# An antibody Fv against a HigA-family antidote protein

The target was a HigA-family addiction module antidote protein from a Nitrospirota bacterium, possibly a single domain of it.

Target sequence: MVTIGHLLEHPGVILKEEFMEPLGISQSRLAREIGVSFVRINEIVRRKRGFTPDTAIRVAKYFGNTPQFWLHWQSNYDLQKTLSAHKKEYRRIPSLDHAVGQ

Starting Fv: VH: QVQLVQSGAEVKKPGASVKVSCRASGYTSRAATDSWVRQAPGQGLEWMGWIYAYPPGMDYSQKLQGRVTMTTDTSTNTVYMELRTLQSDDTAVYYCAREDLVPNPGGGPGRKMVWGQGTTVTVSS VL: DVVMTQSPLSLPVTLGQPASISCRSSQSLDDFLGFTLLNWFQQGPGQSPRRLIYKASNRASGVPDRFSGSGSGTDFTLKISRVEAEDVGVYYCMQDRYSPPTFGGGTKVEIK

Modelled complex:
Amino acid sequence: MVTIGHLLEHPGVILKEEFMEPLGISQSRLAREIGVSFVRINEIVRRKRGFTPDTAIRVAKYFGNTPQFWLHWQSNYDLQKTLSAHKKEYRRIPSLDHAVGQ
Amino acid sequence: QVQLVQSGAEVKKPGASVKVSCRASGYTSRAATDSWVRQAPGQGLEWMGWIYAYPPGMDYSQKLQGRVTMTTDTSTNTVYMELRTLQSDDTAVYYCAREDLVPNPGGGPGRKMVWGQGTTVTVSS
Amino acid sequence: DVVMTQSPLSLPVTLGQPASISCRSSQSLDDFLGFTLLNWFQQGPGQSPRRLIYKASNRASGVPDRFSGSGSGTDFTLKISRVEAEDVGVYYCMQDRYSPPTFGGGTKVEIK
Repeated sequence: MVTIGHLLEHPGVILKEEFMEPLGISQSRLAREIGVSFVRINEIVRRKRGFTPDTAIRVAKYFGNTPQFWLHWQSNYDLQKTLSAHKKEYRRIPSLDHAVGQ
Repeated sequence: QVQLVQSGAEVKKPGASVKVSCRASGYTSRAATDSWVRQAPGQGLEWMGWIYAYPPGMDYSQKLQGRVTMTTDTSTNTVYMELRTLQSDDTAVYYCAREDLVPNPGGGPGRKMVWGQGTTVTVSS
Repeated sequence: DVVMTQSPLSLPVTLGQPASISCRSSQSLDDFLGFTLLNWFQQGPGQSPRRLIYKASNRASGVPDRFSGSGSGTDFTLKISRVEAEDVGVYYCMQDRYSPPTFGGGTKVEIK
């Protein structure tokens, strides 16, 4: 069991700060080497675009981690953001298991 | 430059639990992965599980499923491994390890794995 | 589980000479991205393990260039080009292609 005490950063921040910057890899170099447009990488690091399976595979091959790392990060980020934005709406959804003990 | 320091040796009776801590000092990546590995006396290495803080997740050895819990406290940069229902064959040195991406000299991506000093757990009646 | 078989179990070596350790897996360790997920570790007497090689042939940061790994599929080799006194200890191969990761039984390297 793992606990996070604050909201996740967008996975593009992780790509920039934990992978590209420590290795001295520019956005244009990354885009060229993984075969995607500069705009795709720029929008990801600017938190305007998420990781798709295609992007996750390409980035994972390049840096030597897993596509699952990027996709799990993206999924958890999206979940936290969505919950935060629509909290009251989700609280109204009934639970199937709640009704019995009356 | 990352250093992992584990809690001290423990002596336990069968049926008890043990919780070993592993605290990191120095720089650590949010993308780092932690592992627990044990080594029974005179034996080889046995993987126990992985844990990562960001996003949270873990994967345990099927052999230990139900008896092991791994947790992290990101505020203290510490990972914990708890093993319950101890038996004599759980006597071992328990290691934590952290893997991170690092730059190689001359450029390009490298990998570094740092190990804790080990924690001896003895289970005897 | 993937079985990792090392040979030899014990390897007496002469300082300054080459040494070679074999590891065989019960399943291919090549993944769909073209990586070969085989690691080599060394554990000196009374010490924690350290990783020497990852992805079959990549030297971990800080590991001397006298260590090299090779192989793909199911057959792997760790070589030490010129053995030094600090190279004594037990060497383990380990696969992380399949869950659970599994270690070989170890090869004890001793100076003659």

The site combined helical surfaces with loops near the N-terminus and around G64. Below, H: and L: mark the binder's heavy and light chains, unprefixed residues belong to the target, and numbering runs sequentially along each chain. All structures and outcomes were computed, so experiments might tell a different story.

At the outset, CDR-H1 met the acidic pair E17 and E18, CDR-H2 lay against L8, H72 and W73, and CDR-H3 reached L23 and G64. The light chain covered K61, G64 and P67. This design served as the first lead.

## CDR-H1 and the acidic patch

In the first trial, H:R30->I with H:Y54->H loosened the predicted hold on the target. H:R30 had formed salt bridges with E17 and E18 and rested against I14, while H:Y54 in CDR-H2 had touched L8 and W73. The variant could not be placed reliably. Losing a positive charge beside the glutamates is a plausible cause, though the two substitutions cannot be separated.

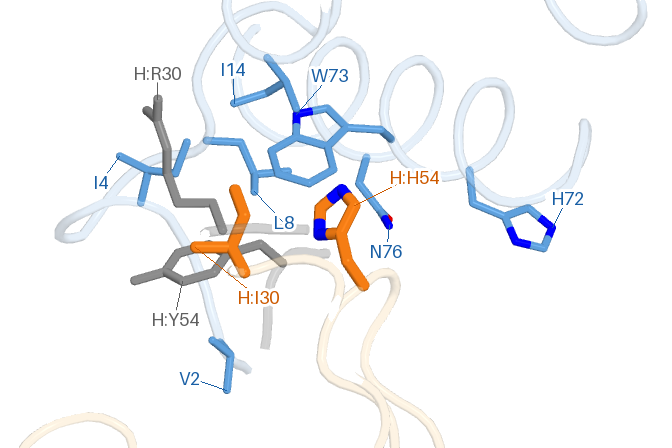
H:R30->I and H:Y54->H near target L8, I14 and W73, with old side chains gray, new ones orange and target residues blue. The close-ups each come from a single predicted structure, whose polar contacts are dashed; the discussion ignores those that don't recur across predictions.

The variant combining H:R30->Q and L:F35->M was predicted to be a much weaker binder than the current lead. Its position on the target was also uncertain. Glutamine cannot form the arginine's salt bridges, and methionine lacks the flat ring that CDR-L1 had laid on K61 and G64. Either loss could have mattered.

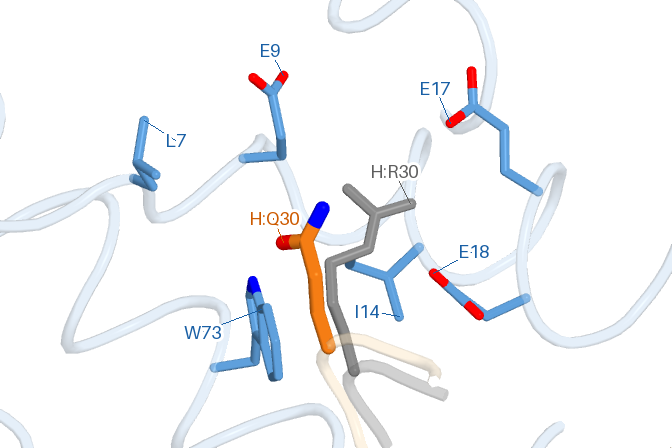
H:R30->Q with target I14, E17 and E18.

## CDR-H2 and the other loops around the site

With H:P55->I, the binder was expected to grip more tightly than the current lead. The proline had touched H72, W73 and N76. Isoleucine kept H72 and W73 and reached L8, while H:Y52 gained contact with F69 and H72, and H:Y54 with H6. A branched hydrocarbon probably filled this largely nonpolar surface better than the compact proline ring. The variant became the current lead.

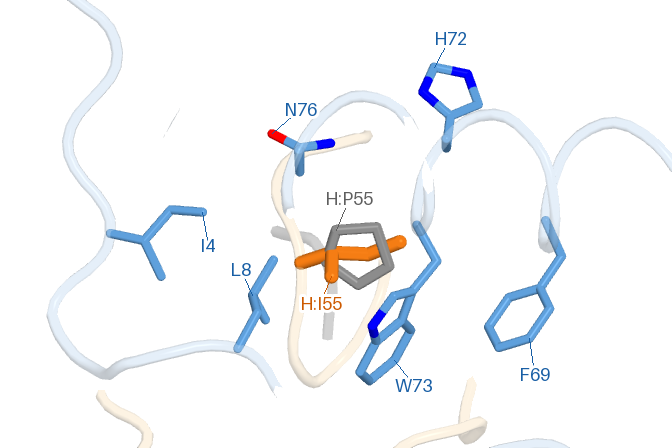
H:P55->I among target L8, F69, H72 and W73.

For predicted binding, H:Y54->R was neutral. Tyrosine had touched H6, L8 and W73, with a backbone hydrogen bond to H6. Arginine retained only W73 among these but formed a salt bridge with E9, as did H:R30, while framework residue H:T74 lost H6. The new charge pairing seemed to offset the losses, and tyrosine stayed.

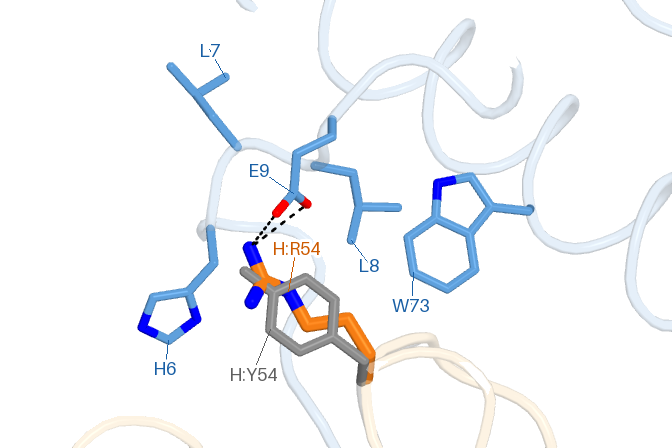
H:Y54->R beside target H6, L8, E9 and W73.

Together, H:A31->G and L:L33->F left the modelled hold looser. The CDR-H1 alanine had nestled against F19 and F69, whereas glycine only grazed F69. In CDR-L1, phenylalanine kept the backbone bond to K61 but exchanged P67 for packing against I57 and K61, and L:K55 lost its bond to the G64 backbone. Either the missing methyl or the bulkier ring could have been responsible.

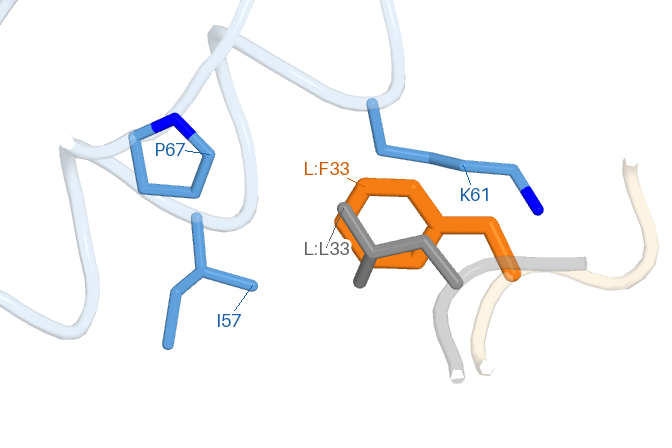
L:L33->F near target I57, K61 and P67.

The H:Y54->L variant was computed to be neither stronger nor weaker than the current lead. Leucine preserved the H6 backbone bond and the W73 contact but gave up packing against H6 and L8, while CDR-H3 gained contacts with L23 and F63. Since arginine had also been tolerated, the ring appeared dispensable here. The lead was unchanged.

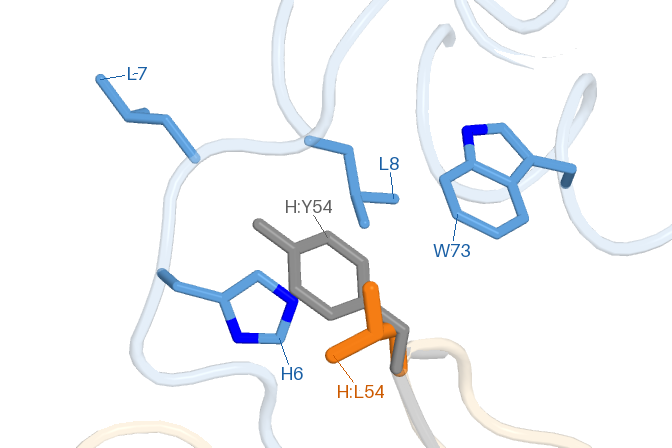
H:Y54->L with target H6, L8 and W73.

After H:P56->Y, the predicted grip was about as tight as before. Proline had touched V2, I4 and N76; tyrosine touched only V2, and H:Y52 lost H72. The extra bulk bought nothing, although the contacts do not explain why these losses cost so little. It was not kept.

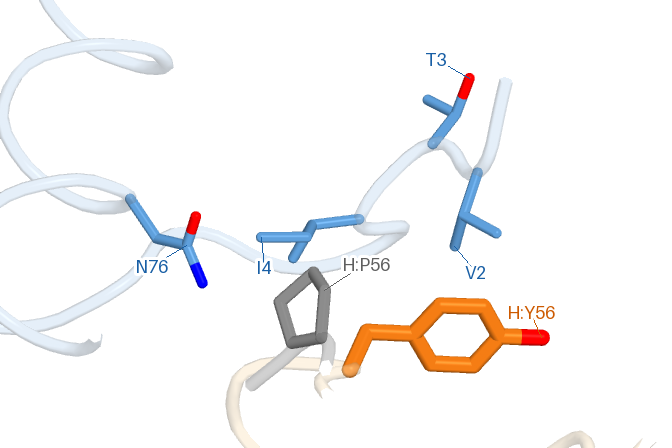
H:P56->Y near target V2, I4 and N76.

The pairing of H:P56->G and H:R111->F was predicted to benefit binding. Glycine merely brushed V2, I4 and H72. In CDR-H3, the arginine's hydrogen bond to the G64 backbone gave way to a phenyl ring lying against that residue. H:R30 and H:Y54 also engaged E9. A target glycine leaves backbone exposed for a ring to cover, and removing the proline may have relaxed CDR-H2, but neither substitution was tested alone. Both passed into the current lead.

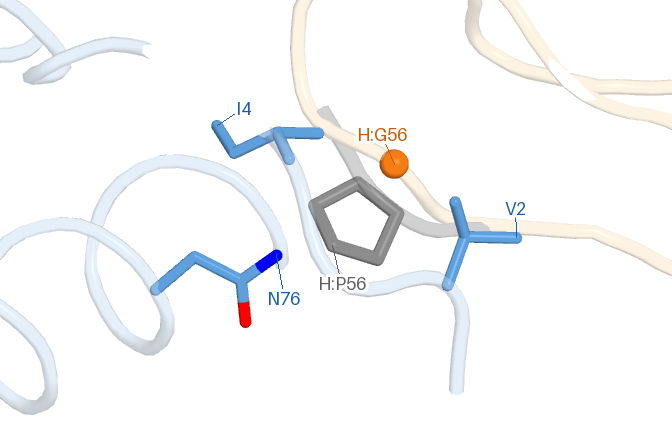
H:P56->G with target V2, I4 and N76.

## CDR-H3 along F19, L23 and G64

H:P103->N slackened the computed hold relative to this lead. Proline had sat against F19, L23 and F63, whereas asparagine found no lasting partner. H:L101 shifted toward F19, losing F69 and its backbone bond to N65. A polar amide probably suited this greasy patch poorly, and the proline may also have braced the loop.

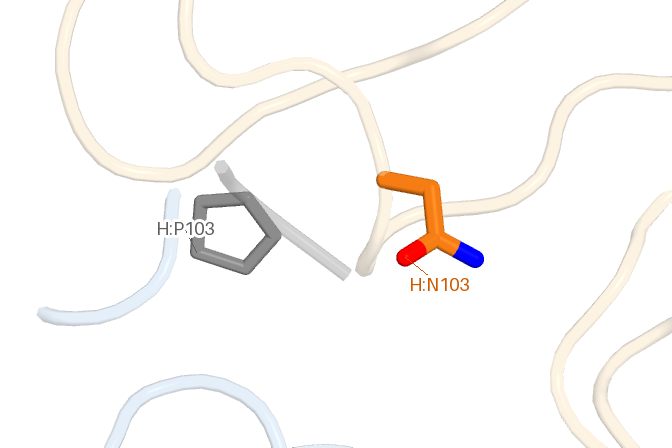
H:P103->N, with the old binder laid onto the new pose and no target residue close enough to draw.

The variant carrying H:P103->Y and H:F111->Y was the weaker binder in the prediction. H:Y103 kept L23 and reached E18 and P22 but left F19 and F63. H:Y111 stayed on G64. The tyrosines hydrogen-bonded to the backbones of E18 and F63 respectively, yet H:L101 again lost its N65 bond. The new polar contacts apparently did not repay the disturbance to the loop.

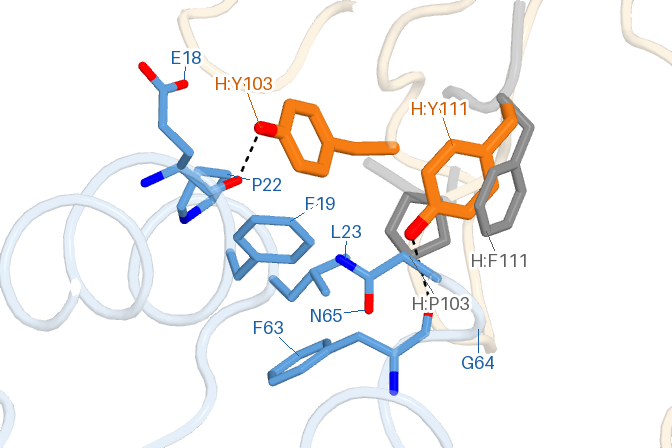
H:P103->Y and H:F111->Y near target E18, F19, L23, F63 and G64, with the old binder laid onto the new pose.

Once H:L101->F and H:F111->L were made, the binder was expected to grip more loosely. H:L101 had touched F69 and bonded to N65 through its backbone, but phenylalanine only skimmed F63. H:L111 made no persistent contact, and CDR-H2 lost backbone bonds to H72 and N76. Exchanging the ring and the leucine thus preserved neither role.

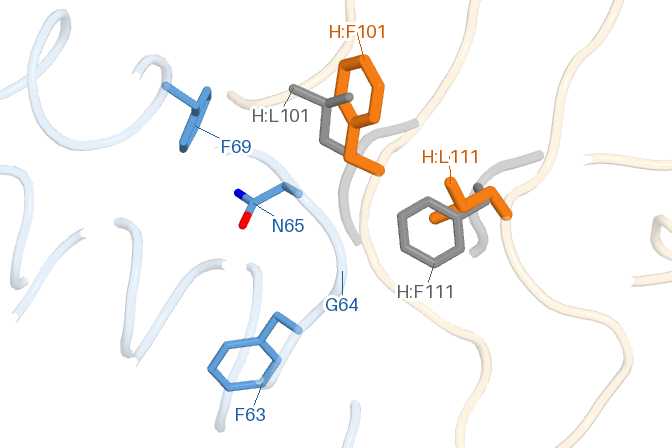
H:L101->F and H:F111->L with target F63, G64, N65 and F69.

On its own, H:F111->V was strongly detrimental to predicted binding. Valine lost the G64 contact, and the backbone bonds from H:L101 to N65 and H:G57 to H72 disappeared too. Arginine, phenylalanine and tyrosine had all reached G64, while leucine and valine had not, suggesting that this position needed reach more than simple hydrophobicity.

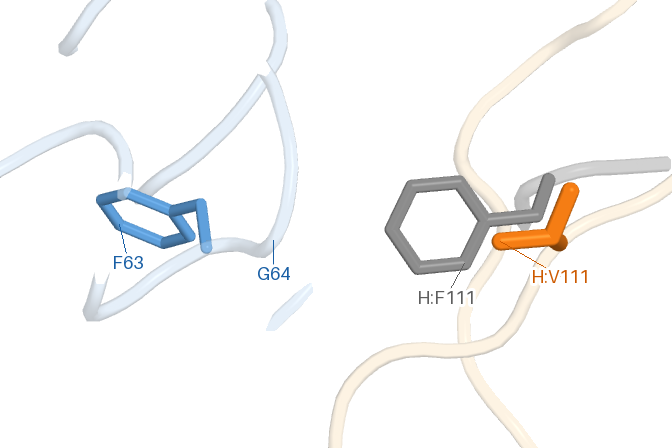
H:F111->V beside target F63 and G64.

## The surface around P67, F69 and H72

H:Y52->R with L:L33->K left the predicted hold far looser than that of the current lead. Tyrosine had lain against F69 and H72, and leucine against P67, with a backbone bond to K61. No dependable arrangement emerged for the variant. Both substitutions put positive charge at largely nonpolar contacts, with the lysine also near K61, which may explain the result.

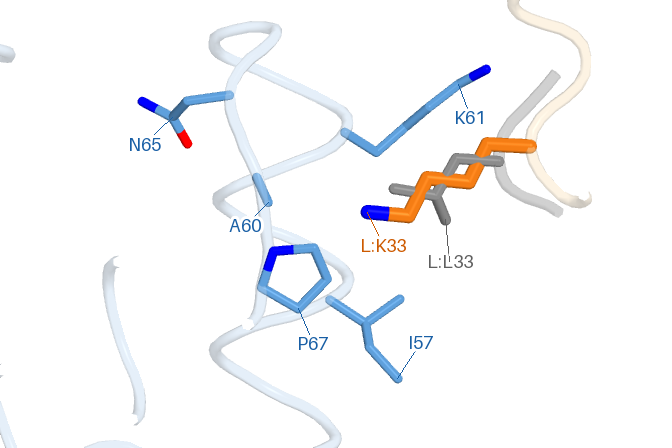
L:L33->K near target K61 and P67, with the variant laid onto the earlier design's pose.

The H:Y52->S and H:I55->R variant was modelled as a much weaker binder. Serine did not maintain the tyrosine's contacts. Arginine kept F69, W73 and the backbone bond to N76 but lost L8 and H72. The binder shifted, H:R30 parted from E9, and H:Y54 lost L8 and its H6 bond. Together, the substitutions probably stripped too much hydrophobic cover from this surface.

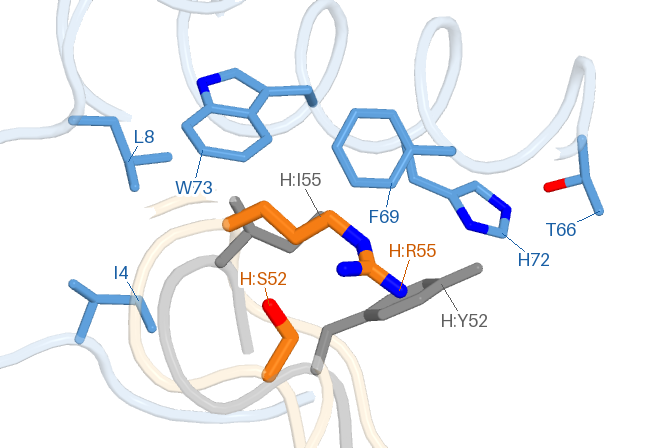
H:Y52->S and H:I55->R among target L8, F69, H72 and W73.

## Contacts with L23, H72 and E18

With H:N104->S in CDR-H3, the expected grip matched that of the current lead. Both small polar residues made only glancing contact with L23, so there was probably little to gain or lose. Asparagine was retained.

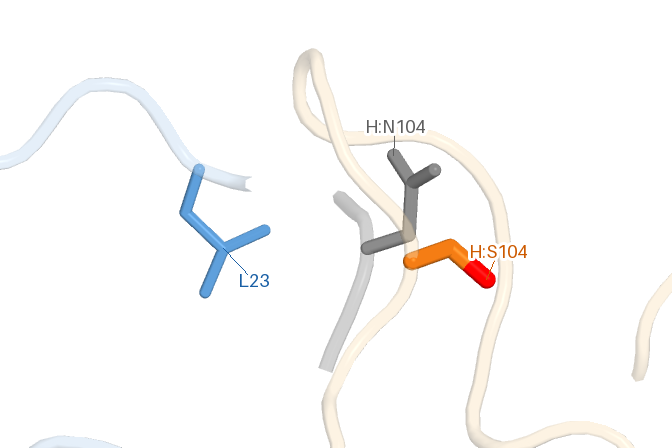
H:N104->S beside target L23.

H:G57->A in CDR-H2 was neutral for computed binding. Glycine's backbone bond to H72 was replaced by packing against the same residue, and H:M58 picked up M1. The exchange seemed even, and glycine stayed.

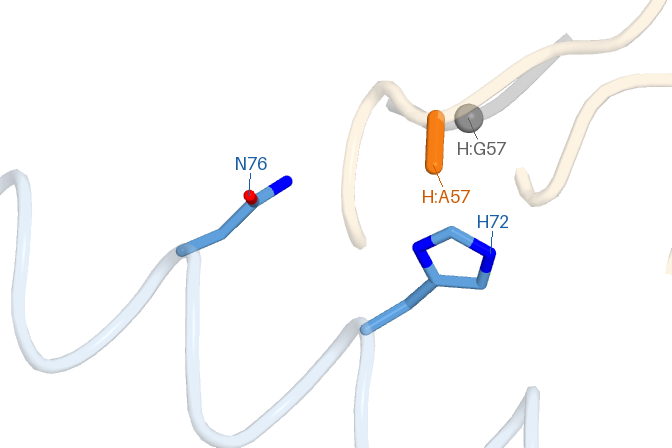
H:G57->A near target H72 and N76.

H:Y27->F with H:S29->R left the predicted hold as it was. In CDR-H1, the tyrosine's faint contact with E18 vanished, and the serine's hydrogen bond to E18 became an arginine bond to its backbone. H:A31 also bonded to E18, but H:R30 lost its E9 salt bridge. The added charge brought no net gain, and neither substitution was kept.

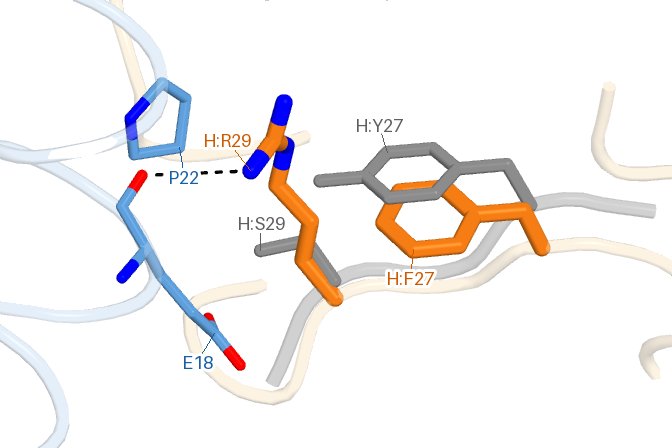
H:Y27->F and H:S29->R with target E18 and P22.

## The assembled interface

The best design carried H:P55->I, H:P56->G and H:R111->F. It was predicted to bind far better than the start, with moderate confidence in the modelled interface.

Final Fv: VH: QVQLVQSGAEVKKPGASVKVSCRASGYTSRAATDSWVRQAPGQGLEWMGWIYAYIGGMDYSQKLQGRVTMTTDTSTNTVYMELRTLQSDDTAVYYCAREDLVPNPGGGPGFKMVWGQGTTVTVSS VL: DVVMTQSPLSLPVTLGQPASISCRSSQSLDDFLGFTLLNWFQQGPGQSPRRLIYKASNRASGVPDRFSGSGSGTDFTLKISRVEAEDVGVYYCMQDRYSPPTFGGGTKVEIK

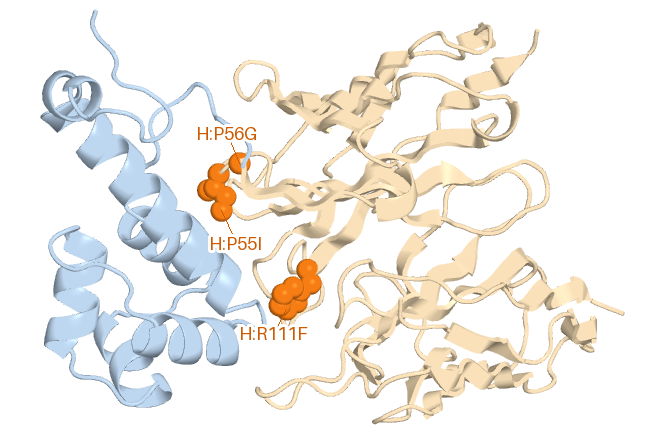
The whole final complex, with the target pale blue, the binder pale orange and side chains that differ from the start as orange spheres.

The predictions favored hydrophobic cover over two patches. Isoleucine at H:55 suited L8, F69, H72 and W73, and proline at H:103 suited F19, L23 and F63. They also favored phenylalanine at H:111 against G64, introduced alongside glycine at H:56.

Evidence from paired substitutions, which is less direct, supported keeping the positive H:R30 beside the glutamates, the small H:A31 against F19 and F69, aromatic H:Y52 and L:F35, and leucine at H:101 and L:33. Positions H:27, H:29, H:54, H:56, H:57 and H:104 tolerated some variation.

The changes to avoid were a short aliphatic side chain at H:111, polar or charged replacements on the hydrophobic patches, and those that broke CDR-H3's backbone bond to N65. Added hydrogen bonds or salt bridges did not improve predicted binding when they came at the cost of existing packing.